Minibinder mutations at the MIX23 interface

Target, protein MIX23 from Mytilus: MAAPSGTGTNDVQSDYCNDFLQFNDILKQMRDIDDKIIYELNNTIPTKYFAKDLNIHDQCKSFYEQLDQSHRQRRSMISRCVTEASAHVNERKKEQQSDRDNVTLLKNLRKEQKKLHLVQQQVNIEEVIRDRTIKAYYERCRNAYKPPLDEPPVV

Starting minibinder, 63 residues: QSYGELFFLSLLSKISKYDITEEIRKKVSEIKAKFDEAMASGASSDELFSIVIELYELLREVQ

Modelled complex:
């Protein structure tokens, strides 16, 4: 029924889930930092090294942790916005179903469905970015640090 | 350096490129103190992200 009251009374903090331009810009800025991390990884980790090199191991682990934290944060952000957009669509469906001839309610439903679609696209895009980033990580770090998550794809 | 710190520092760097008012400078300083305190107290990644979004909103004001 009621929306969570956890947004507080601070009007400076807007809810980016309700403004797709802001939502998309935040994601872009976060993803740009991933590019900087990969750039630093490629400039810091040599193309050839001994697997037992502890300095290389620790550096690779640190780079992976930054990339993993980045992905987890973006996934959490996107998931919350999908949940909120889905709830808005469900509310508009109930309103429209109770007054099916109301053109304004139908327009509002379609508007919310478009917003949900746009946010849901970011779920797929984020996973593509993660897969690409992980491949780039493993190209340099595969022999130094293997995280507990996914193995890189066979090339 | 955690990802949250990298994101926060990136936003600080972007804000520093603008000619900002003393009012905005005070807000940046307050948000930075809030972030540093949260880091020192072991705040969760969600709490830190919320503070990072405060700084992002301020960046929008000056752009």

The site was a largely helical surface of MIX23, combining hydrophobic I26, M30, I33 and I37 with Y16, D25 and several glutamines. The binder met it mainly through helix 1 (Y3, L6, F7, S10, K14) and helix 3 (F49, I53, Y56, R60). All structures and binding effects here were computed, and none was measured. In each round, mutations were made in the best binder so far, called the reference.

1. With Y3H and S45A, interaction with the target was predicted to be strongly disfavoured. Binder Y3 had rested against target M30, I33, Q69 and S70 and hydrogen-bonded to the M30 backbone. The smaller, more polar histidine lost M30, which may explain the drop, while binder position 45 stayed marginal. The starting design remained the reference.

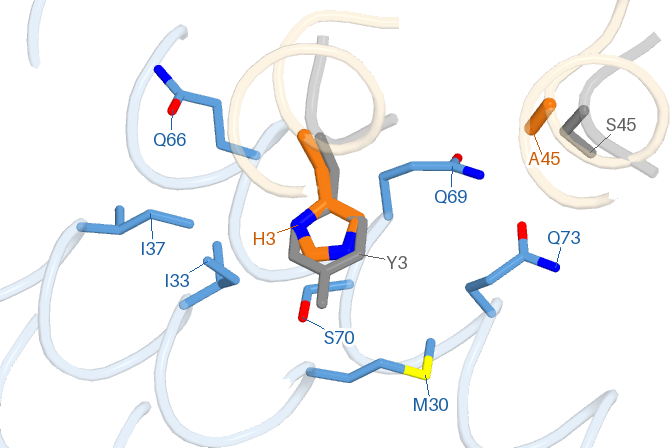
Y3H and S45A, with old side chains in gray, new ones in orange and target residues, including M30, I33 and Q69, in blue. Each close-up shows one of several predicted models, with close polar atoms joined by dashes; the text goes by what most predictions agree on, which may be fewer bonds.

2. Predicted binding for K14V with Y56F was far weaker than for the reference. The mutations removed the amine and hydroxyl from residues that had hydrogen-bonded to target Q29 and D25, respectively. The variant could not be placed reliably on the target, so neither loss could be singled out, and both mutations were dropped.

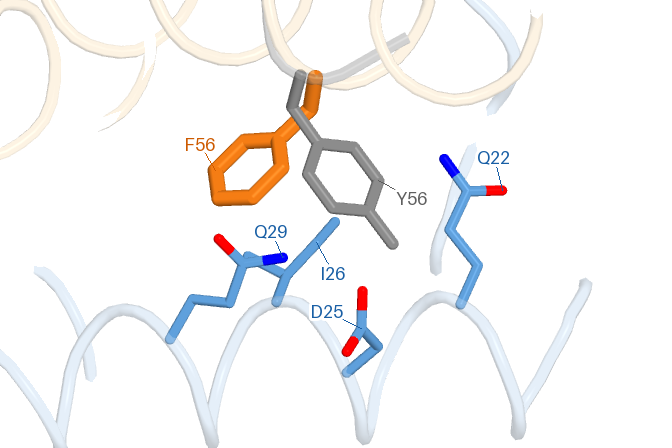
Y56F laid onto the reference pose, near target Q22, D25 and I26.

3. The Y3M, K14L and S45N variant was expected to bind much more weakly than the reference and was discarded. It replaced the ring beside target M30 and I33 with a flexible chain, and left binder position 14 without a polar group for target Q29. Either might have mattered, but no dependable bound structure emerged.

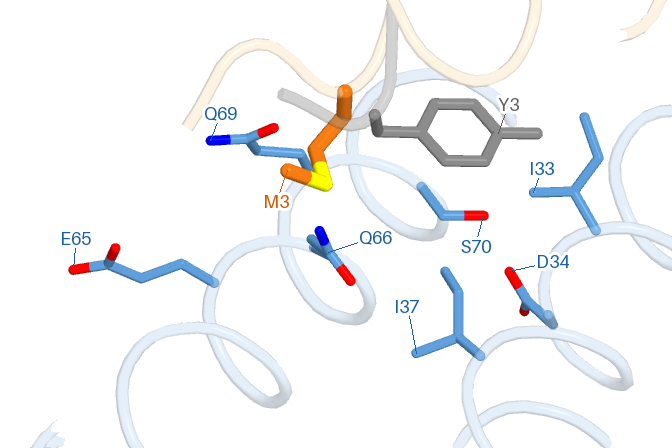
Y3M overlaid on the reference pose, among target I33, Q66, Q69 and S70.

4. Modelling suggested that, upon Y3E and F49V, the binder lost much of its affinity. Glutamate brought charge to a partly hydrophobic patch, and valine shortened the side chain that had reached target Y16, M30 and Q73. Losing both rings around M30 was a plausible cause, though the variant's placement was uncertain. Neither mutation was kept.

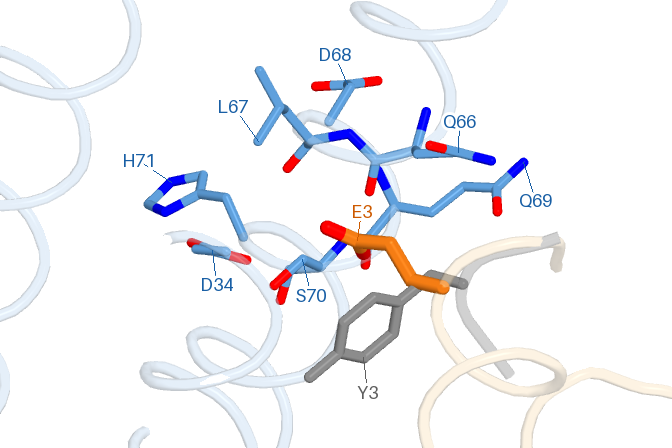
Y3E laid onto the reference pose, beside target Q66, Q69 and S70.

5. I53Q with R60T seemed, in the prediction, to hurt binding badly. Binder I53 had nestled against target Y16 and I26, and binder R60 had lain along target Q22. Glutamine probably suited those nonpolar contacts poorly and threonine had less reach, but there was no trustworthy pose to check this against. The reference stood.

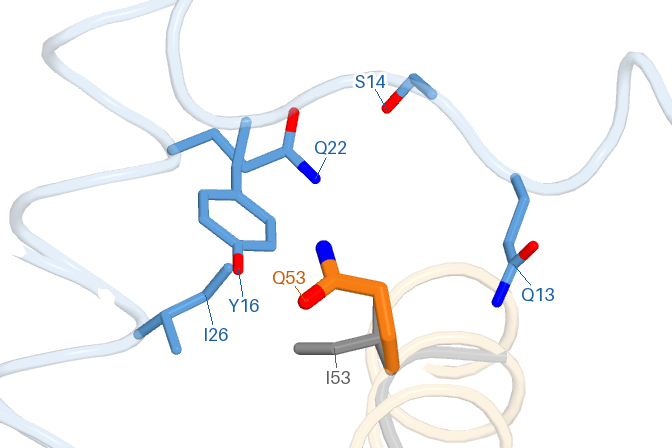
I53Q superimposed on the reference pose, near target Y16, Q22 and I26.

6. Under L6Y and E54Q, the computed interaction was heavily disfavoured, and the pair was rejected. Binder L6 had touched target I37 and Q66, whereas the tyrosine touched I33 and I37. Binder position 54 made no lasting contact in either form. These modest shifts did not explain so large a loss.

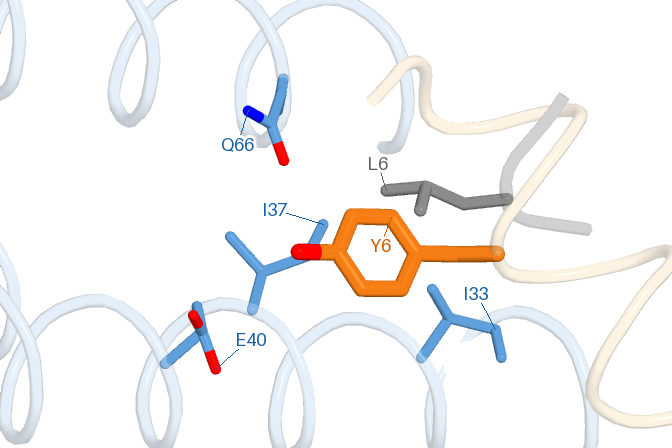
L6Y with target I33, I37, E40 and Q66.

7. Modelled binding strength for L11H with F49W fell far below that of the reference, which was retained. Binder L11 had only grazed target Q29, while binder F49 had sat among target Y16, M30 and Q73. Tryptophan may have been too bulky there, although the variant gave no reliable pose and the polar substitution at 11 could also have contributed.

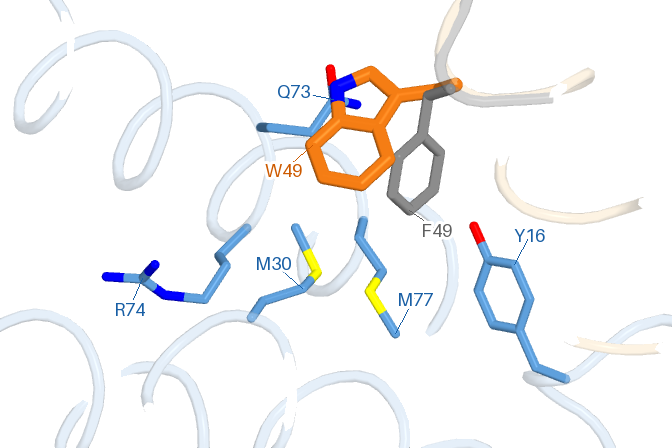
F49W laid onto the reference pose, among target Y16, M30, Q73 and M77.

8. K14H with F49H was expected to hold the target much less tightly and was set aside. Histidine has less reach than the lysine that had bonded to target Q29, and is more polar than the phenylalanine that had covered target M30. No convincing complex was found, but together with round 7 this hinted that a ring alone was not enough at binder position 49.

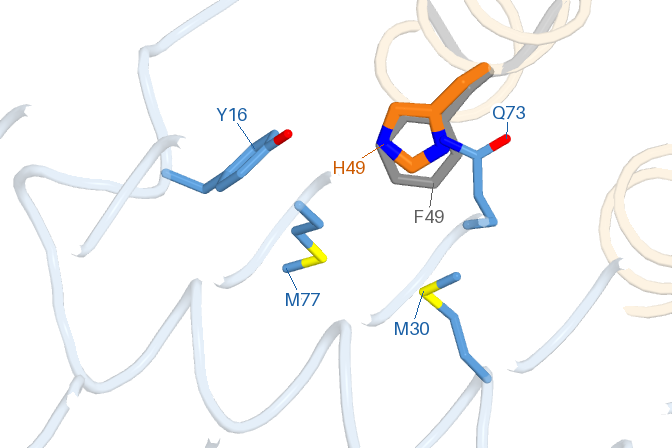
F49H overlaid on the reference pose, with target Y16, M30, Q73 and M77.

9. Upon Y3D and E57Q, modelling indicated a large loss of affinity. Binder Q57 gained a hydrogen bond to target Q22, but the short, charged D3 only brushed target Q69 and R72, giving up the tyrosine's packing. The backbone bond from binder Q1 to target Q66 also disappeared. These losses apparently outweighed the gain, and the reference was unchanged.

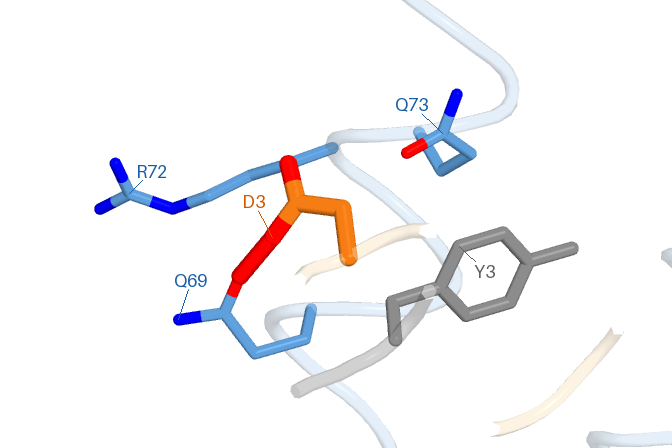
Y3D near target Q69, R72 and Q73, with the old binder laid onto the new pose.

10. Y3F with K14Q was predicted to help binding. Phenylalanine gave up the hydrogen bond to the target M30 backbone but still lay against M30, I33, Q69 and S70, suggesting that the ring mattered more than the hydroxyl. Glutamine preserved the bond to target Q29, and binder L6 and F7 gained contact with target I33 and Q29, respectively. This variant became the reference.

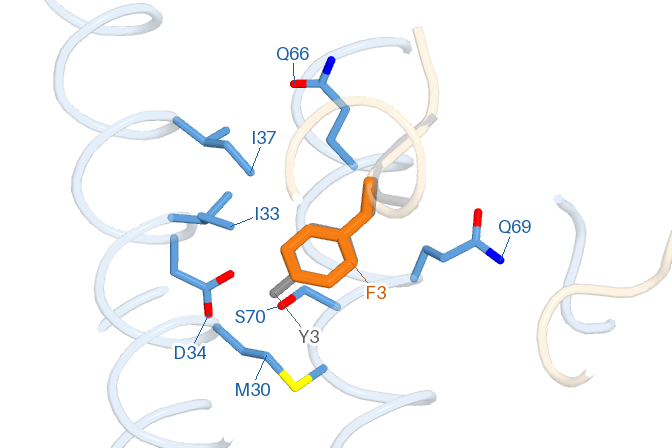
Y3F among target M30, I33, Q69 and S70.

11. With S2D, F3Y and F7N, the modelled interaction was strongly disfavoured, and none was carried forward. Binder S2 had been peripheral, and tyrosine at 3 had been accommodated in the starting design. Suspicion therefore fell on F7N, which put a small amide in place of a ring touching target Q29, M30 and I33. The mutation was not tested alone, however, and the pose was unresolved.

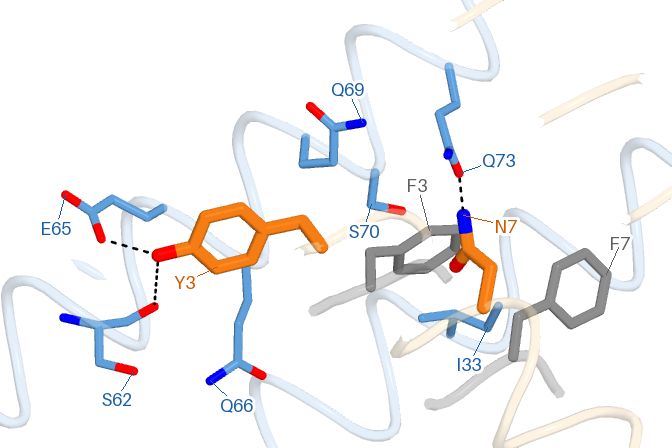
F3Y and F7N with target I33, Q66, Q69 and S70.

12. Computed binding for L6A with Y56W was far weaker than for the reference, so both were dropped. Binder L6 had spanned target I33, I37 and Q66, while alanine scarcely reached I33. Tryptophan kept the hydrogen bond to target D25 and met target Y16, but binder F49 lost Y16 and binder F7 lost target I33. Thinner packing along both helices was a likely cause.

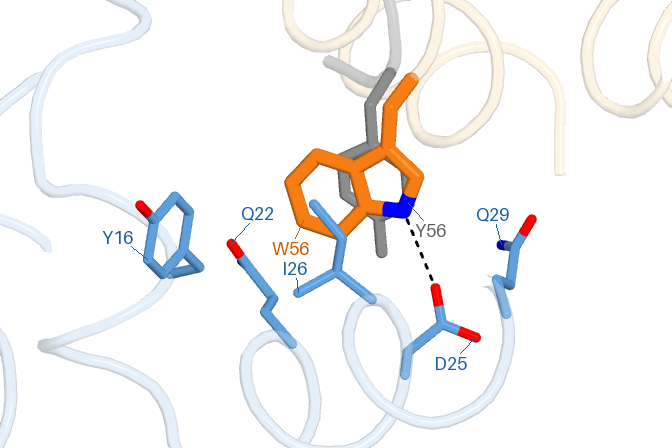
Y56W beside target Y16, Q22, D25 and I26.

13. The L11S, Y56T and R60P variant was expected to bind far more weakly and was not kept. Threonine was probably too short to replace binder Y56 against target Q22, D25 and I26, and proline could have distorted the end of helix 3. Binder L11 had made little target contact. Without a credible pose, these readings stayed tentative.

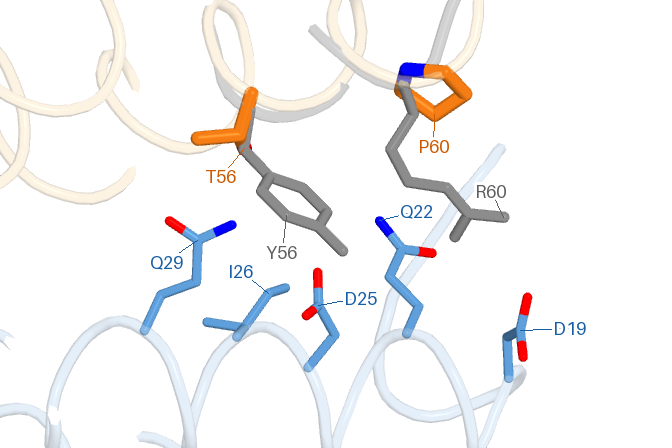
Y56T and R60P laid onto the reference pose, near target Q22, D25 and I26.

14. Modelling suggested that, upon L6Y and E57Y, the binder roughly retained its affinity. Binder Y6 lay against target I33, K36 and I37 and hydrogen-bonded to Q66. Where E57 had hardly touched, binder Y57 bonded to target Q22 and the backbone of target S14 and Y16. Binder Y56 and R60 both lost contact with Q22, perhaps offsetting those gains. The reference stayed, though L6Y was evidently tolerable in a setting different from round 6.

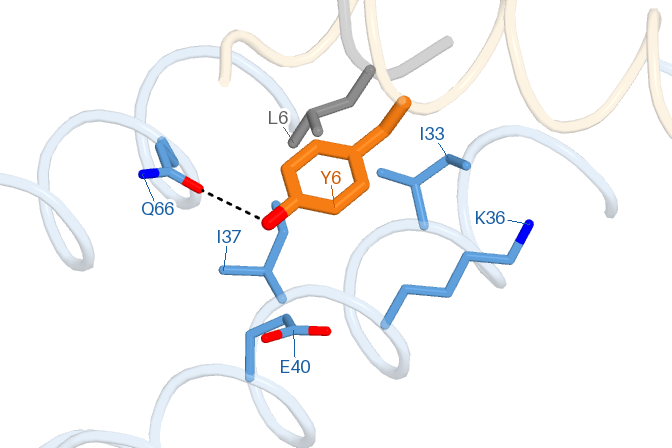
L6Y with target I33, K36, I37 and Q66.

15. Q1K, Q14K and S45G together seemed about neutral for predicted binding and were not adopted. Binder residue 1 still bonded to target Q66 through its backbone, which needs no particular side chain. Lysine at 14 bonded to target Q29 as glutamine had, and binder position 45 still only skimmed target Q73. This hinted that the gain in round 10 owed more to Y3F, without isolating it.

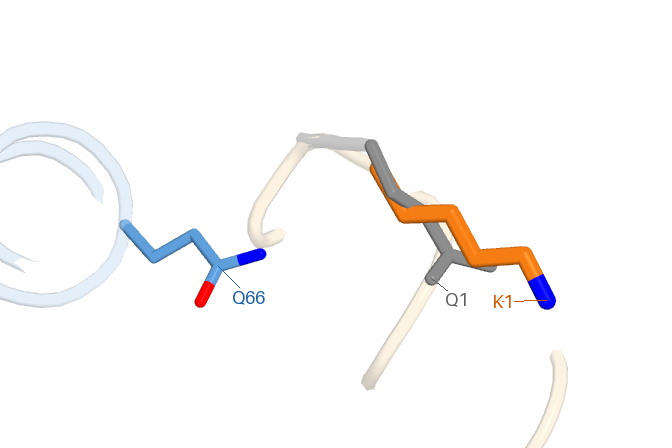
Q1K beside target Q66.

16. Under F3L and I53V, interaction was predicted to be sharply disfavoured, leaving the reference in place. Both side chains stayed hydrophobic but shrank, one where the binder had met target M30 and I33, the other at target Y16 and I26. Size and shape therefore seemed to matter as well as hydrophobicity, although no firm binding mode was obtained.

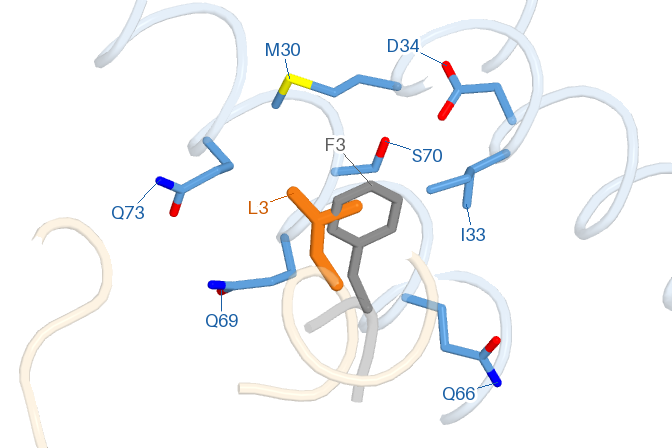
F3L among target M30, I33, Q69 and S70.

17. Predicted binding for Q1K, S16L and E57Y was stronger than for the reference, and all three were kept. Unlike the glutamate, binder Y57 hydrogen-bonded to target Q22 and the target Y16 backbone. Binder K1 kept the backbone bond to target Q66, and binder position 16 still had no steady target contact. Binder S10 gained contact with target I33, while binder Y56 lost target Q22. Y57 was the most visible change, but it had brought no net gain in round 14 and could not take sole credit.

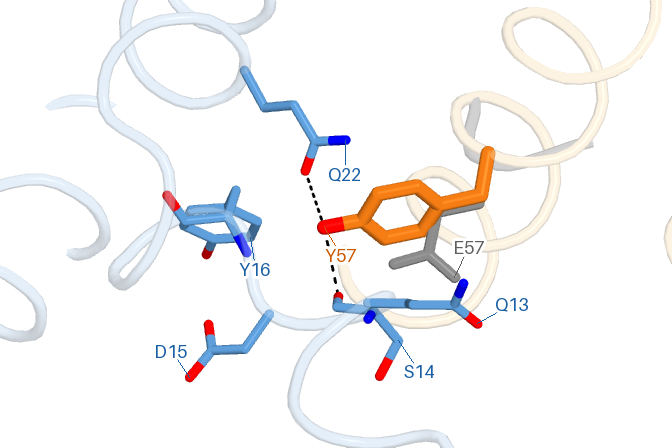
E57Y near target S14, D15, Y16 and Q22.

The best design overall came from round 17: KSFGELFFLSLLSQILKYDITEEIRKKVSEIKAKFDEAMASGASSDELFSIVIELYYLLREVQ

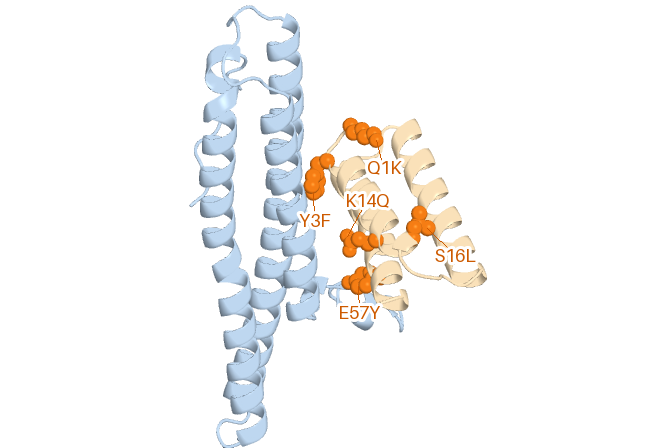
The whole final complex, with the target in pale blue, the binder in pale orange and side chains that differ from the start as orange spheres.

This design carried Q1K, Y3F, K14Q, S16L and E57Y. It was predicted to bind far better than the starting design, with a confidently modelled interface. Because every round combined mutations, the preferences at individual positions remained inferences.

On binder helix 1, the predictions favoured phenylalanines at 3 and 7 over target M30 and I33, and a sizeable side chain such as leucine at 6 against target I37. Position 14 suited a long hydrogen-bond donor, glutamine or lysine, for target Q29. On helix 3, they favoured F49 against target M30 and Q73, I53 against target Y16 and I26, and Y56 to cover target I26 while bonding to D25. Tyrosine at 57 extended the interface with bonds to target Q22 and the Y16 backbone.

The changes to avoid, going by the predictions, were charged, small or non-aromatic residues at binder position 3, polar ones at 7 and 53, alanine at 6, the tested replacements for F49 and Y56, and proline in helix 3. Overall, the modelled site preferred closely fitting aromatic and aliphatic side chains over its hydrophobic centre, with hydrogen bonds around the edge.